Interviewer: Which surface of the target does this binder cover?

Designer: A patch of helix, strands and loop on a cystatin domain-containing protein from Coffea. The 85-residue minibinder lays its second and third helices across it. Every structure and binding outcome here is a prediction, with no experimental measurement behind it.

Interviewer: The target sequence is: MAAVAANFPVAGVAKNPMQGLKPALVVGALKQLAGQKQGQGNAAVPDDWTVVSTLDRHIQALGAFAVDEHNKQTKDQLVFVAVLSGIKKTEDDRSTYCLLISAKNSTGKLGSYNAVIIEYNTGCQQLLQFEESP

The starting binder is: SEEELDELIEDAADYLISYYEENAPDTPPEELKKLKKKIKKLMRNQFDFLEELAGEPFTEEEIKIIIKIIINFVLKLLKEKLASQ

The two are predicted to dock like this:
């Protein structure tokens, strides 16, 4: 009864907000926004996405959520430090965030991570992707 | 330490104010003082919030990363303020 329905696409609305985006382009934009990569002028943010403020406490809380959720799902022990940069795409019922996050691993070593988070207008949050940034 | 954090925030605010003054040299000294005070308060509040989210004190290396993040964002805000003048 349960397993097959969980993987079925839902008609009518794009389910994958990252569809059509190359991951390398997003990672490059986030690194340029964080000052980790040199570029002329503003970073090349994809169409329909806007830059978020890293001073926004909600953005930092989303980064902390991403680390906590990743730890729960994978039994990792990362410690959140800060969101370094981010972009978001806002739709009628949700906003999608792509964040570059600094976190400390279990040996105390700092690393950078890319996270994709959906926040629904109900306030529910979902971690779609979390991976170490090259 | 608290004293090291206060020194880093003071130095960062001085850097940011020097940038603003260099790009808006007619700014009255009293406005620069008010701006510096706002910058320092913003930096302290943001740092405290991030430390609360982390759930443990930051190391000296982590503090420097966080201060750099805040500096870069405040610098962006100052550039936008200057461009709107």
């Amino acid at each position: 009864m349960a397993a097959v329905a969980a993987n079925f696409p839902v008609a009518g609305v794009a389910k994958n907000p990252m569809q059509g985006l190359k991951p390398a382009l997003v990672v490059g934009a986030l690194k340029q926004l964080a000052g980790q990569k040199q570029g002329q002028g503003n970073a090349a943010v994809p169409d329909d996405w806007t830059v978020v403020s890293t001073l926004d406490r909600h953005i930092q809380a989303l980064g902390a959520f991403a680390v906590d959720e990743h730890n729960k799902q994978t039994k990792d022990q990362l410690v959140f430090v800060a969101v370094l940069s981010g972009i978001k795409k806002t739709e009628d019922d949700r906003s999608t965030y792509c964040l570059l996050i600094s976190a400390k691993n279990s040996t105390g070593k700092l690393g950078s991570y890319n996270a994709v988070i959906i926040e629904y207008n109900t306030g529910c949050q979902q971690l779609l992707q979390f991976e170490e940034s090259p | 330490s608290e004293e090291e954090l206060d020194e880093l925030i003071e130095d960062a605010a001085d850097y940011l104010i020097s940038y603003y003054e260099e790009n808006a040299p007619d700014t009255p000294p009293e406005e620069l003082k008010k701006l510096k005070k706002k910058i320092k308060k913003l930096m302290r509040n943001q740092f405290d919030f991030l430390e609360e989210l982390a759930g443990e004190p930051f190391t000296e290396e982590e503090i420097k990363i966080i201060i750099k993040i805040i500096i870069n964002f405040v610098l962006k805000l100052l550039k936008e303020k200057l461009a709107s003048q």

What is the expected outcome of the binder substitution L32M?

Designer: Binding is predicted to be about unchanged, so the starting design remains the incumbent, our best so far. Neither leucine nor methionine at this helix 2 position keeps contact with the target.

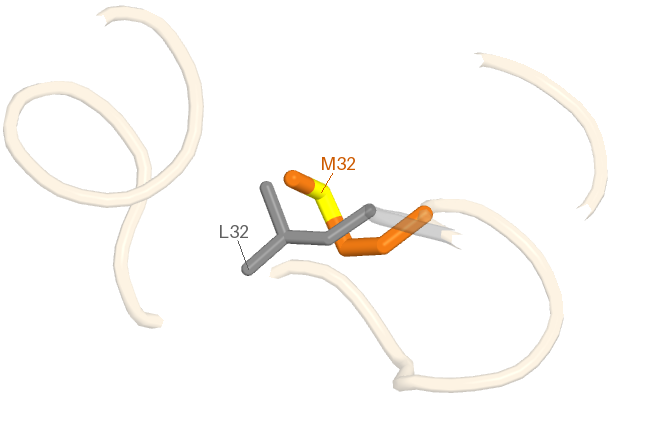
L32M, with the old side chain gray and the new one orange; target residues, blue in close-ups, are too distant to appear here. The close-ups each come from a single predicted structure, whose polar contacts are dashed; the text goes by what most predictions agree on, which may be fewer bonds.

Interviewer: True or false: Q46T/A54I/E62L would cost some predicted binding.

Designer: True, the predicted loss is large, and the design has no reliable placement. Binder Q46 hydrogen-bonds to the backbone of target T54 and L55, while binder E62 forms a salt bridge with target K104. Threonine may fall short, leucine has no charge, and isoleucine adds bulk beside target V79 and F80. Any of these could contribute.

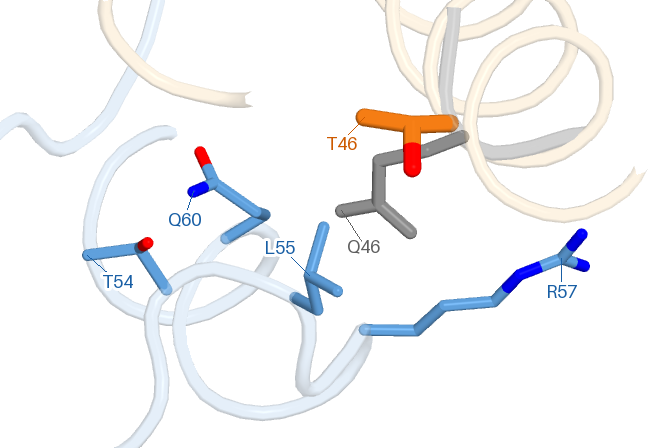
Q46T, laid onto the earlier pose, with target T54, L55, R57 and Q60.

Interviewer: Imagine the incumbent with only I66F. How would its affinity compare?

Designer: Lower, by prediction. I66 in helix 3 rests against target V81, and with phenylalanine the binding arrangement becomes uncertain. The ring may be too bulky there.

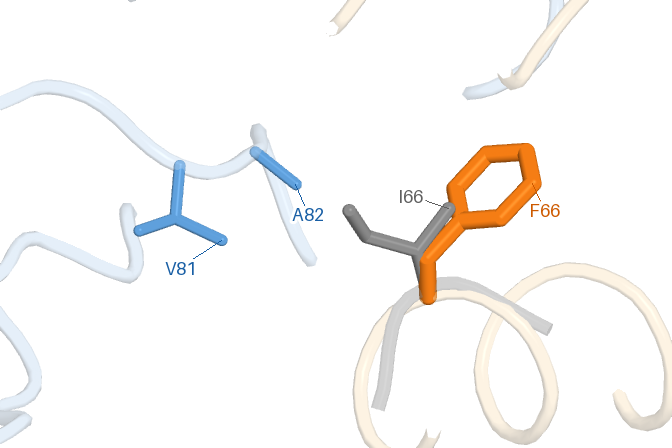
I66F with target V81 and A82.

Interviewer: What should we expect from F58D/I65V/F73N?

Designer: Diminished binding is predicted, without a dependable pose. The binder's loop residue F58 covers target V81, its I65 grazes target L110, and its F73 meets target S53 and L55. Exchanging two rings for small polar groups plausibly sacrifices hydrophobic packing.

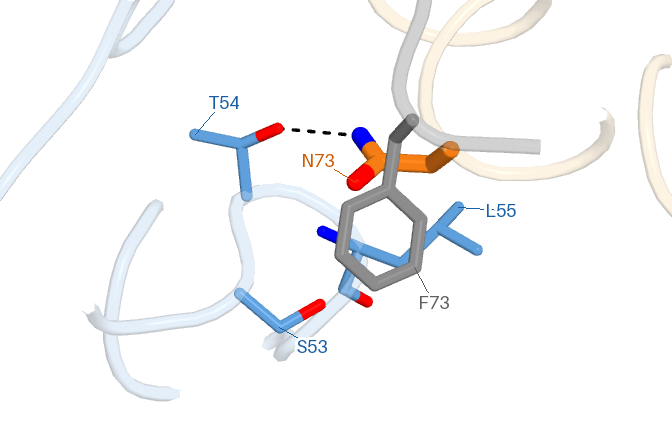
F73N with target S53, T54 and L55.

Interviewer: True or false: F49Y/A54S/F73L is expected to weaken binding.

Designer: False; predicted binding rises greatly, and this design becomes the incumbent. Binder Y49 still lies against target R57 and Q60, where a hydroxyl may suit the polar surroundings. S54, like alanine, only brushes target V79 and F80. L73 keeps target L55 but loses S53, and binder L50 gains packing against target F80. Helix 2 may sit better, but no single substitution can take the credit.

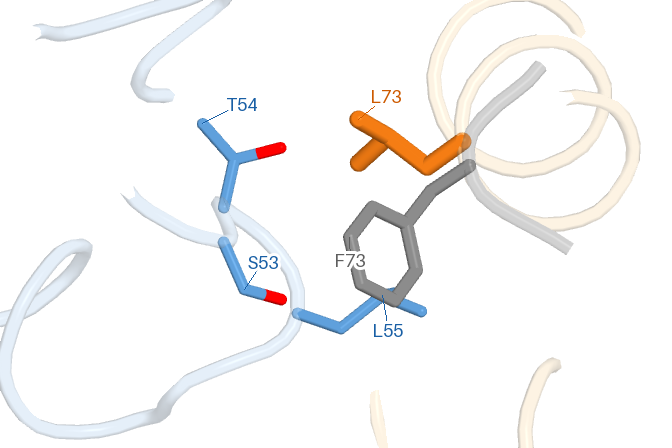
F73L with target S53, T54 and L55.

Interviewer: Suppose the new incumbent carries L53Y. How does affinity compare?

Designer: It is predicted to be far lower. L53 in helix 2 nestles among target Q60, A61, A64 and F80, between helix and strand. Tyrosine gives no trustworthy pose, perhaps because it overfills that space.

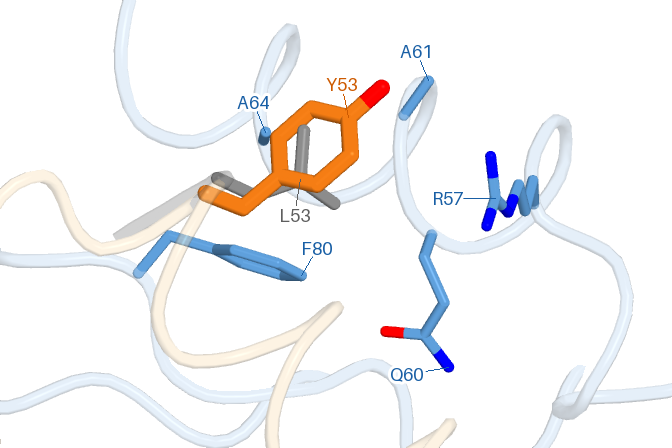
L53Y with target Q60, A61, A64 and F80.

Interviewer: What is the likely result of S54T?

Designer: Predicted binding is much weaker, with the binder's placement unresolved. Serine's light touch on target V79 and F80 hardly explains so large an effect. Threonine's branching might crowd the site or strain helix 2.

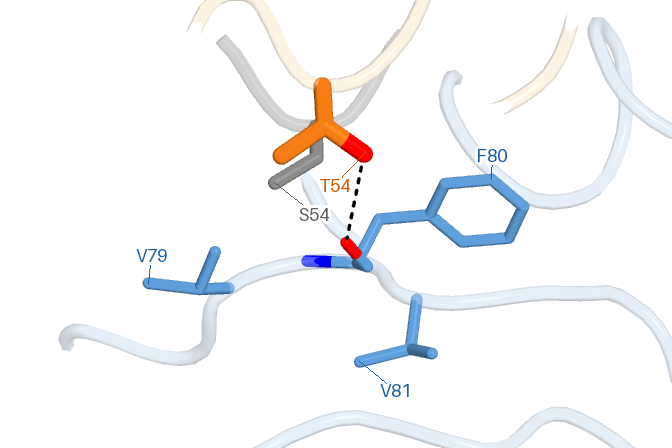
S54T with target V79, F80 and V81.

Interviewer: True or false: L53Y/E56D/I66H would give up modelled binding.

Designer: True, a great deal in the prediction, and no convincing complex emerges. E56D shortens a loop side chain that reaches target V79, and I66H puts a polar ring by target V81. L53Y is already damaging alone, so their share is unclear.

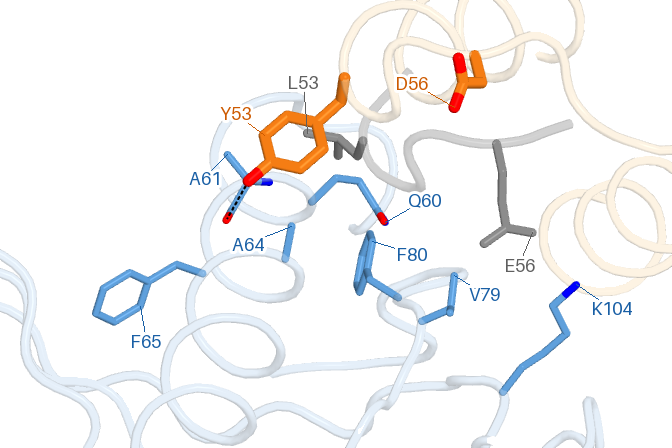
L53Y and E56D with target Q60, A64, V79, F80 and K104.

Interviewer: Picture a design differing only by A24D. Where would its affinity stand?

Designer: Roughly unchanged, as modelled. This loop position has no lasting target contact with either side chain, and the substitution is not kept.

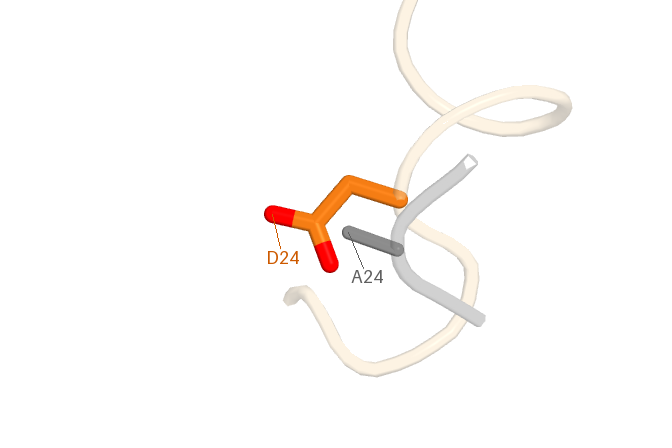
A24D, with no target residue close enough to draw.

Interviewer: What is expected of K38A/Y49F/L53E?

Designer: Computed binding is sharply diminished, with no settled pose. Binder K38 makes no regular target contact, and Y49F restores the original ring beside target R57 and Q60. My main suspect is L53E, which would bury a charge near target A64 and F80, though it isn't isolated here.

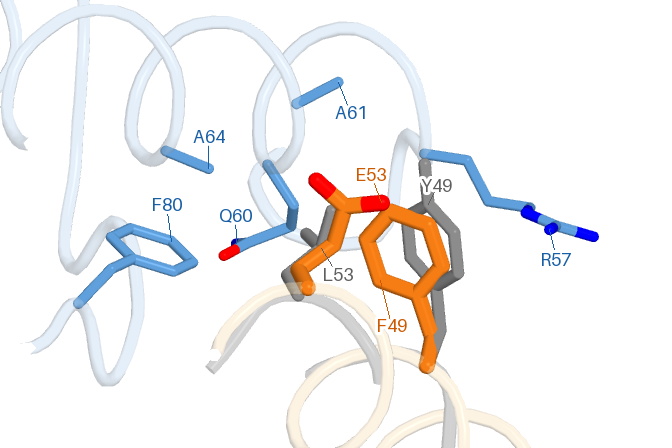
L53E and Y49F with target R57, Q60, A64 and F80.

Interviewer: True or false: Y49Q/L53Y/K76S would reduce predicted binding.

Designer: True, computed binding falls steeply and the pose is uncertain. Binder position 49 loses its ring against target R57 and Q60, while K76 in helix 3 only skims target L33 and V51 to begin with. L53Y could account for the loss by itself.

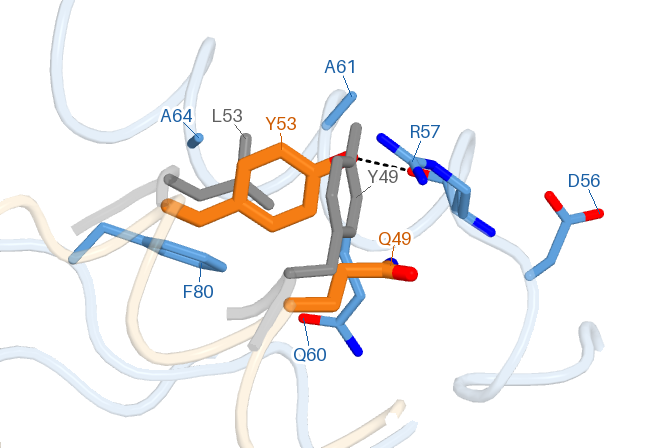
L53Y and Y49Q with target R57, Q60, A64 and F80.

Interviewer: Imagine E51F/F58M/I70A on the incumbent. How would affinity compare?

Designer: It is expected to be lower. Binder positions 51 and 70 hold no steady target contact before or after, and position 58 trades a faint touch on target F80 for one on V81. Binder E61, E62 and I66 gain packing on target L110, V81 and A82 respectively, but binder L77 loses target L55. That loss may matter, though the contacts don't settle it.

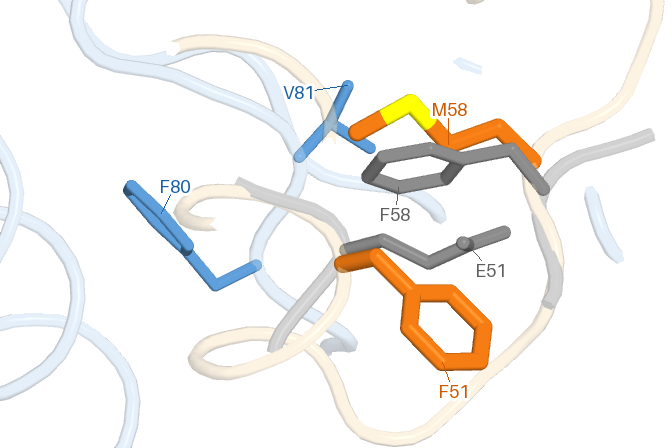
F58M and E51F with target F80 and V81.

Interviewer: What outcome is expected for F58Y/I65G/I66M?

Designer: Binding is predicted to diminish. Y58 only brushes target F80 and V81, and M66 preserves the packing on target V81. G65 loses isoleucine's slight contact with target L110, and glycine's flexibility may also loosen helix 3.

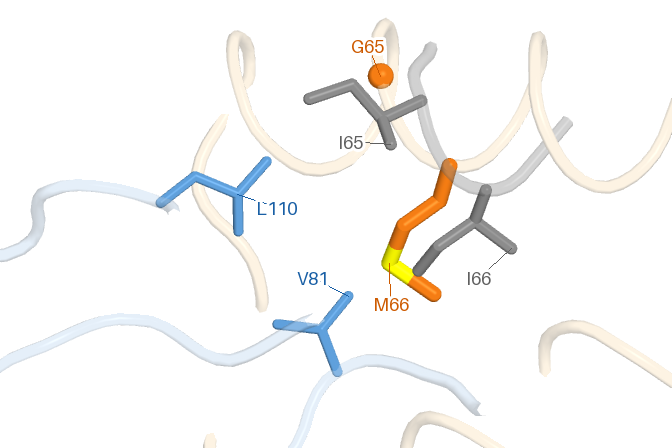
I66M and I65G with target V81 and L110.

Interviewer: True or false: Q46N/L53N/L73N is expected to cost binding.

Designer: True, the predicted cost is large, with no clear docking arrangement. Binder Q46 and L73 both lean on target L55, and binder L53 fills the space by target A64 and F80. Short, polar asparagines seem poorly suited to replace that packing.

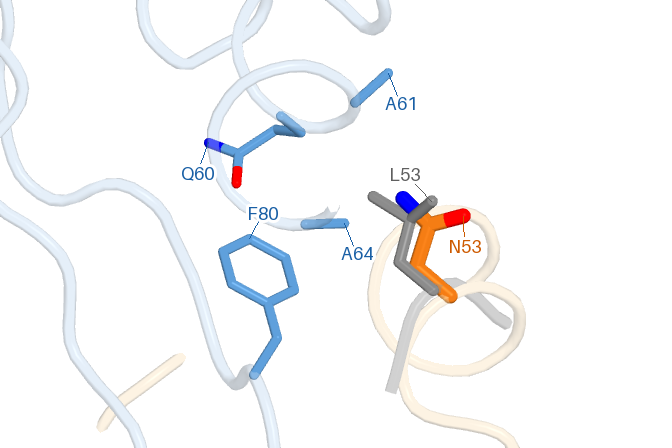
L53N with target Q60, A61, A64 and F80.

Interviewer: Consider a version with Y49N/I66V/L73F. How would its affinity compare?

Designer: Higher, by prediction, making it the incumbent. N49 gives up packing on target Q60 but keeps target R57 and adds a hydrogen bond to it. V66 retreats to a light touch on target V81, F73 meets target T54 as well as L55, and binder I69 gains target A82. Position 73 has now changed in both directions within improved designs, which shows why grouped substitutions are hard to credit individually.

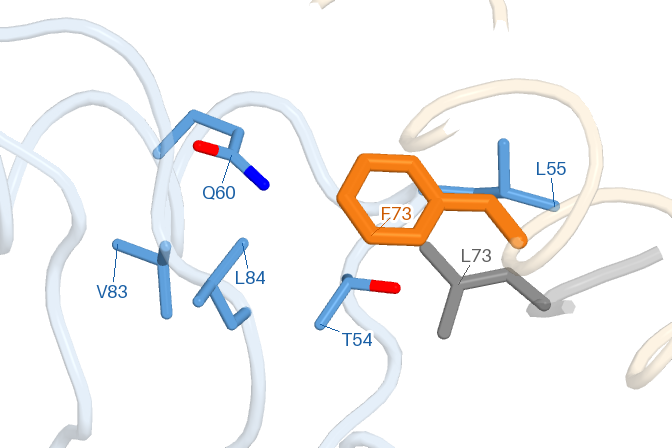
L73F with target T54, L55, Q60, V83 and L84.

Interviewer: What is the expected effect of Q46Y/L53I/S54T?

Designer: Modelled binding is far weaker, with no credible pose. The design removes the glutamine that hydrogen-bonds to target T54's backbone, reshapes the side chain facing target A64 and F80, and repeats S54T, already costly alone. Adjacent beta-branched residues may also disfavor the helix.

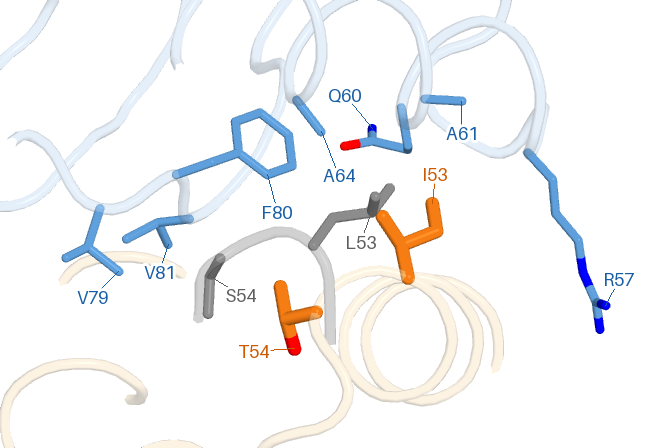
L53I and S54T with target Q60, A64, V79 and F80.

Interviewer: True or false: F73M would lose some computed binding.

Designer: False; it gains predicted binding and is kept. Methionine packs against target T54 and L55 just as phenylalanine does, so the contacts alone don't explain the gain. Its flexible chain may follow that loop more closely.

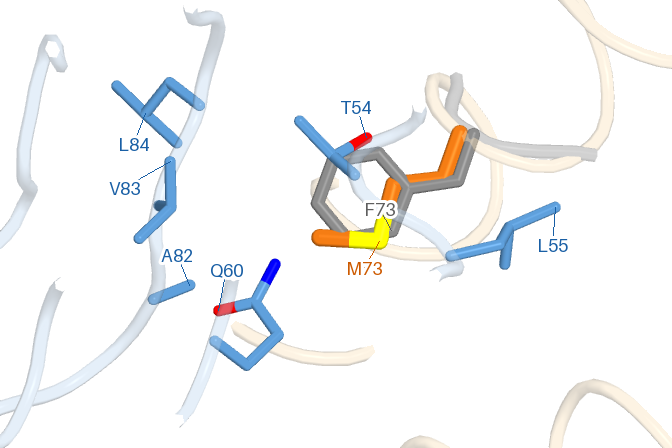
F73M with target T54, L55, Q60 and L84.

Interviewer: Which design is best overall?

Designer: That one, predicted to bind far better than the start. It carries F49N/A54S/I66V/F73M, and its sequence is: SEEELDELIEDAADYLISYYEENAPDTPPEELKKLKKKIKKLMRNQFDNLEELSGEPFTEEEIKIVIKIIINMVLKLLKEKLASQ

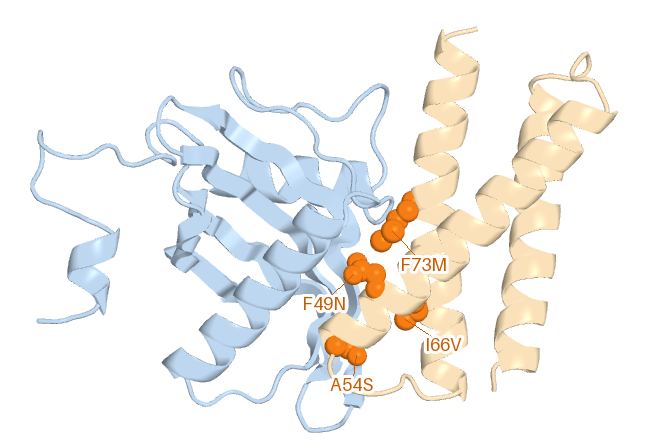
The final complex, with the target pale blue, the binder pale orange and side chains that differ from the start as orange spheres.

Interviewer: So what does this target want from a binder?

Designer: The predictions favor well-fitted hydrophobic side chains in two areas. Binder L50 and L53 sit between the target's helix and strand, around its Q60 and F80. Binder L42, M73 and L77 gather around target L55, with methionine preferred over phenylalanine at 73. Alongside, binder I65 and I69 cover target L110, A82 and L84.

The favored design also has polar partners: binder Q46 for the backbone of target T54, binder N49 against target R57, and binder E56 and E62 in salt bridges with target K104.

The predictions favor keeping leucine at binder position 53, a small residue such as serine at 54, and a modest aliphatic one at 66. They argue most directly against tyrosine at 53, threonine at 54 and phenylalanine at 66. Polar replacements at 53 or 73 and glycine in helix 3 also look unfavorable, though that evidence comes only from combined substitutions.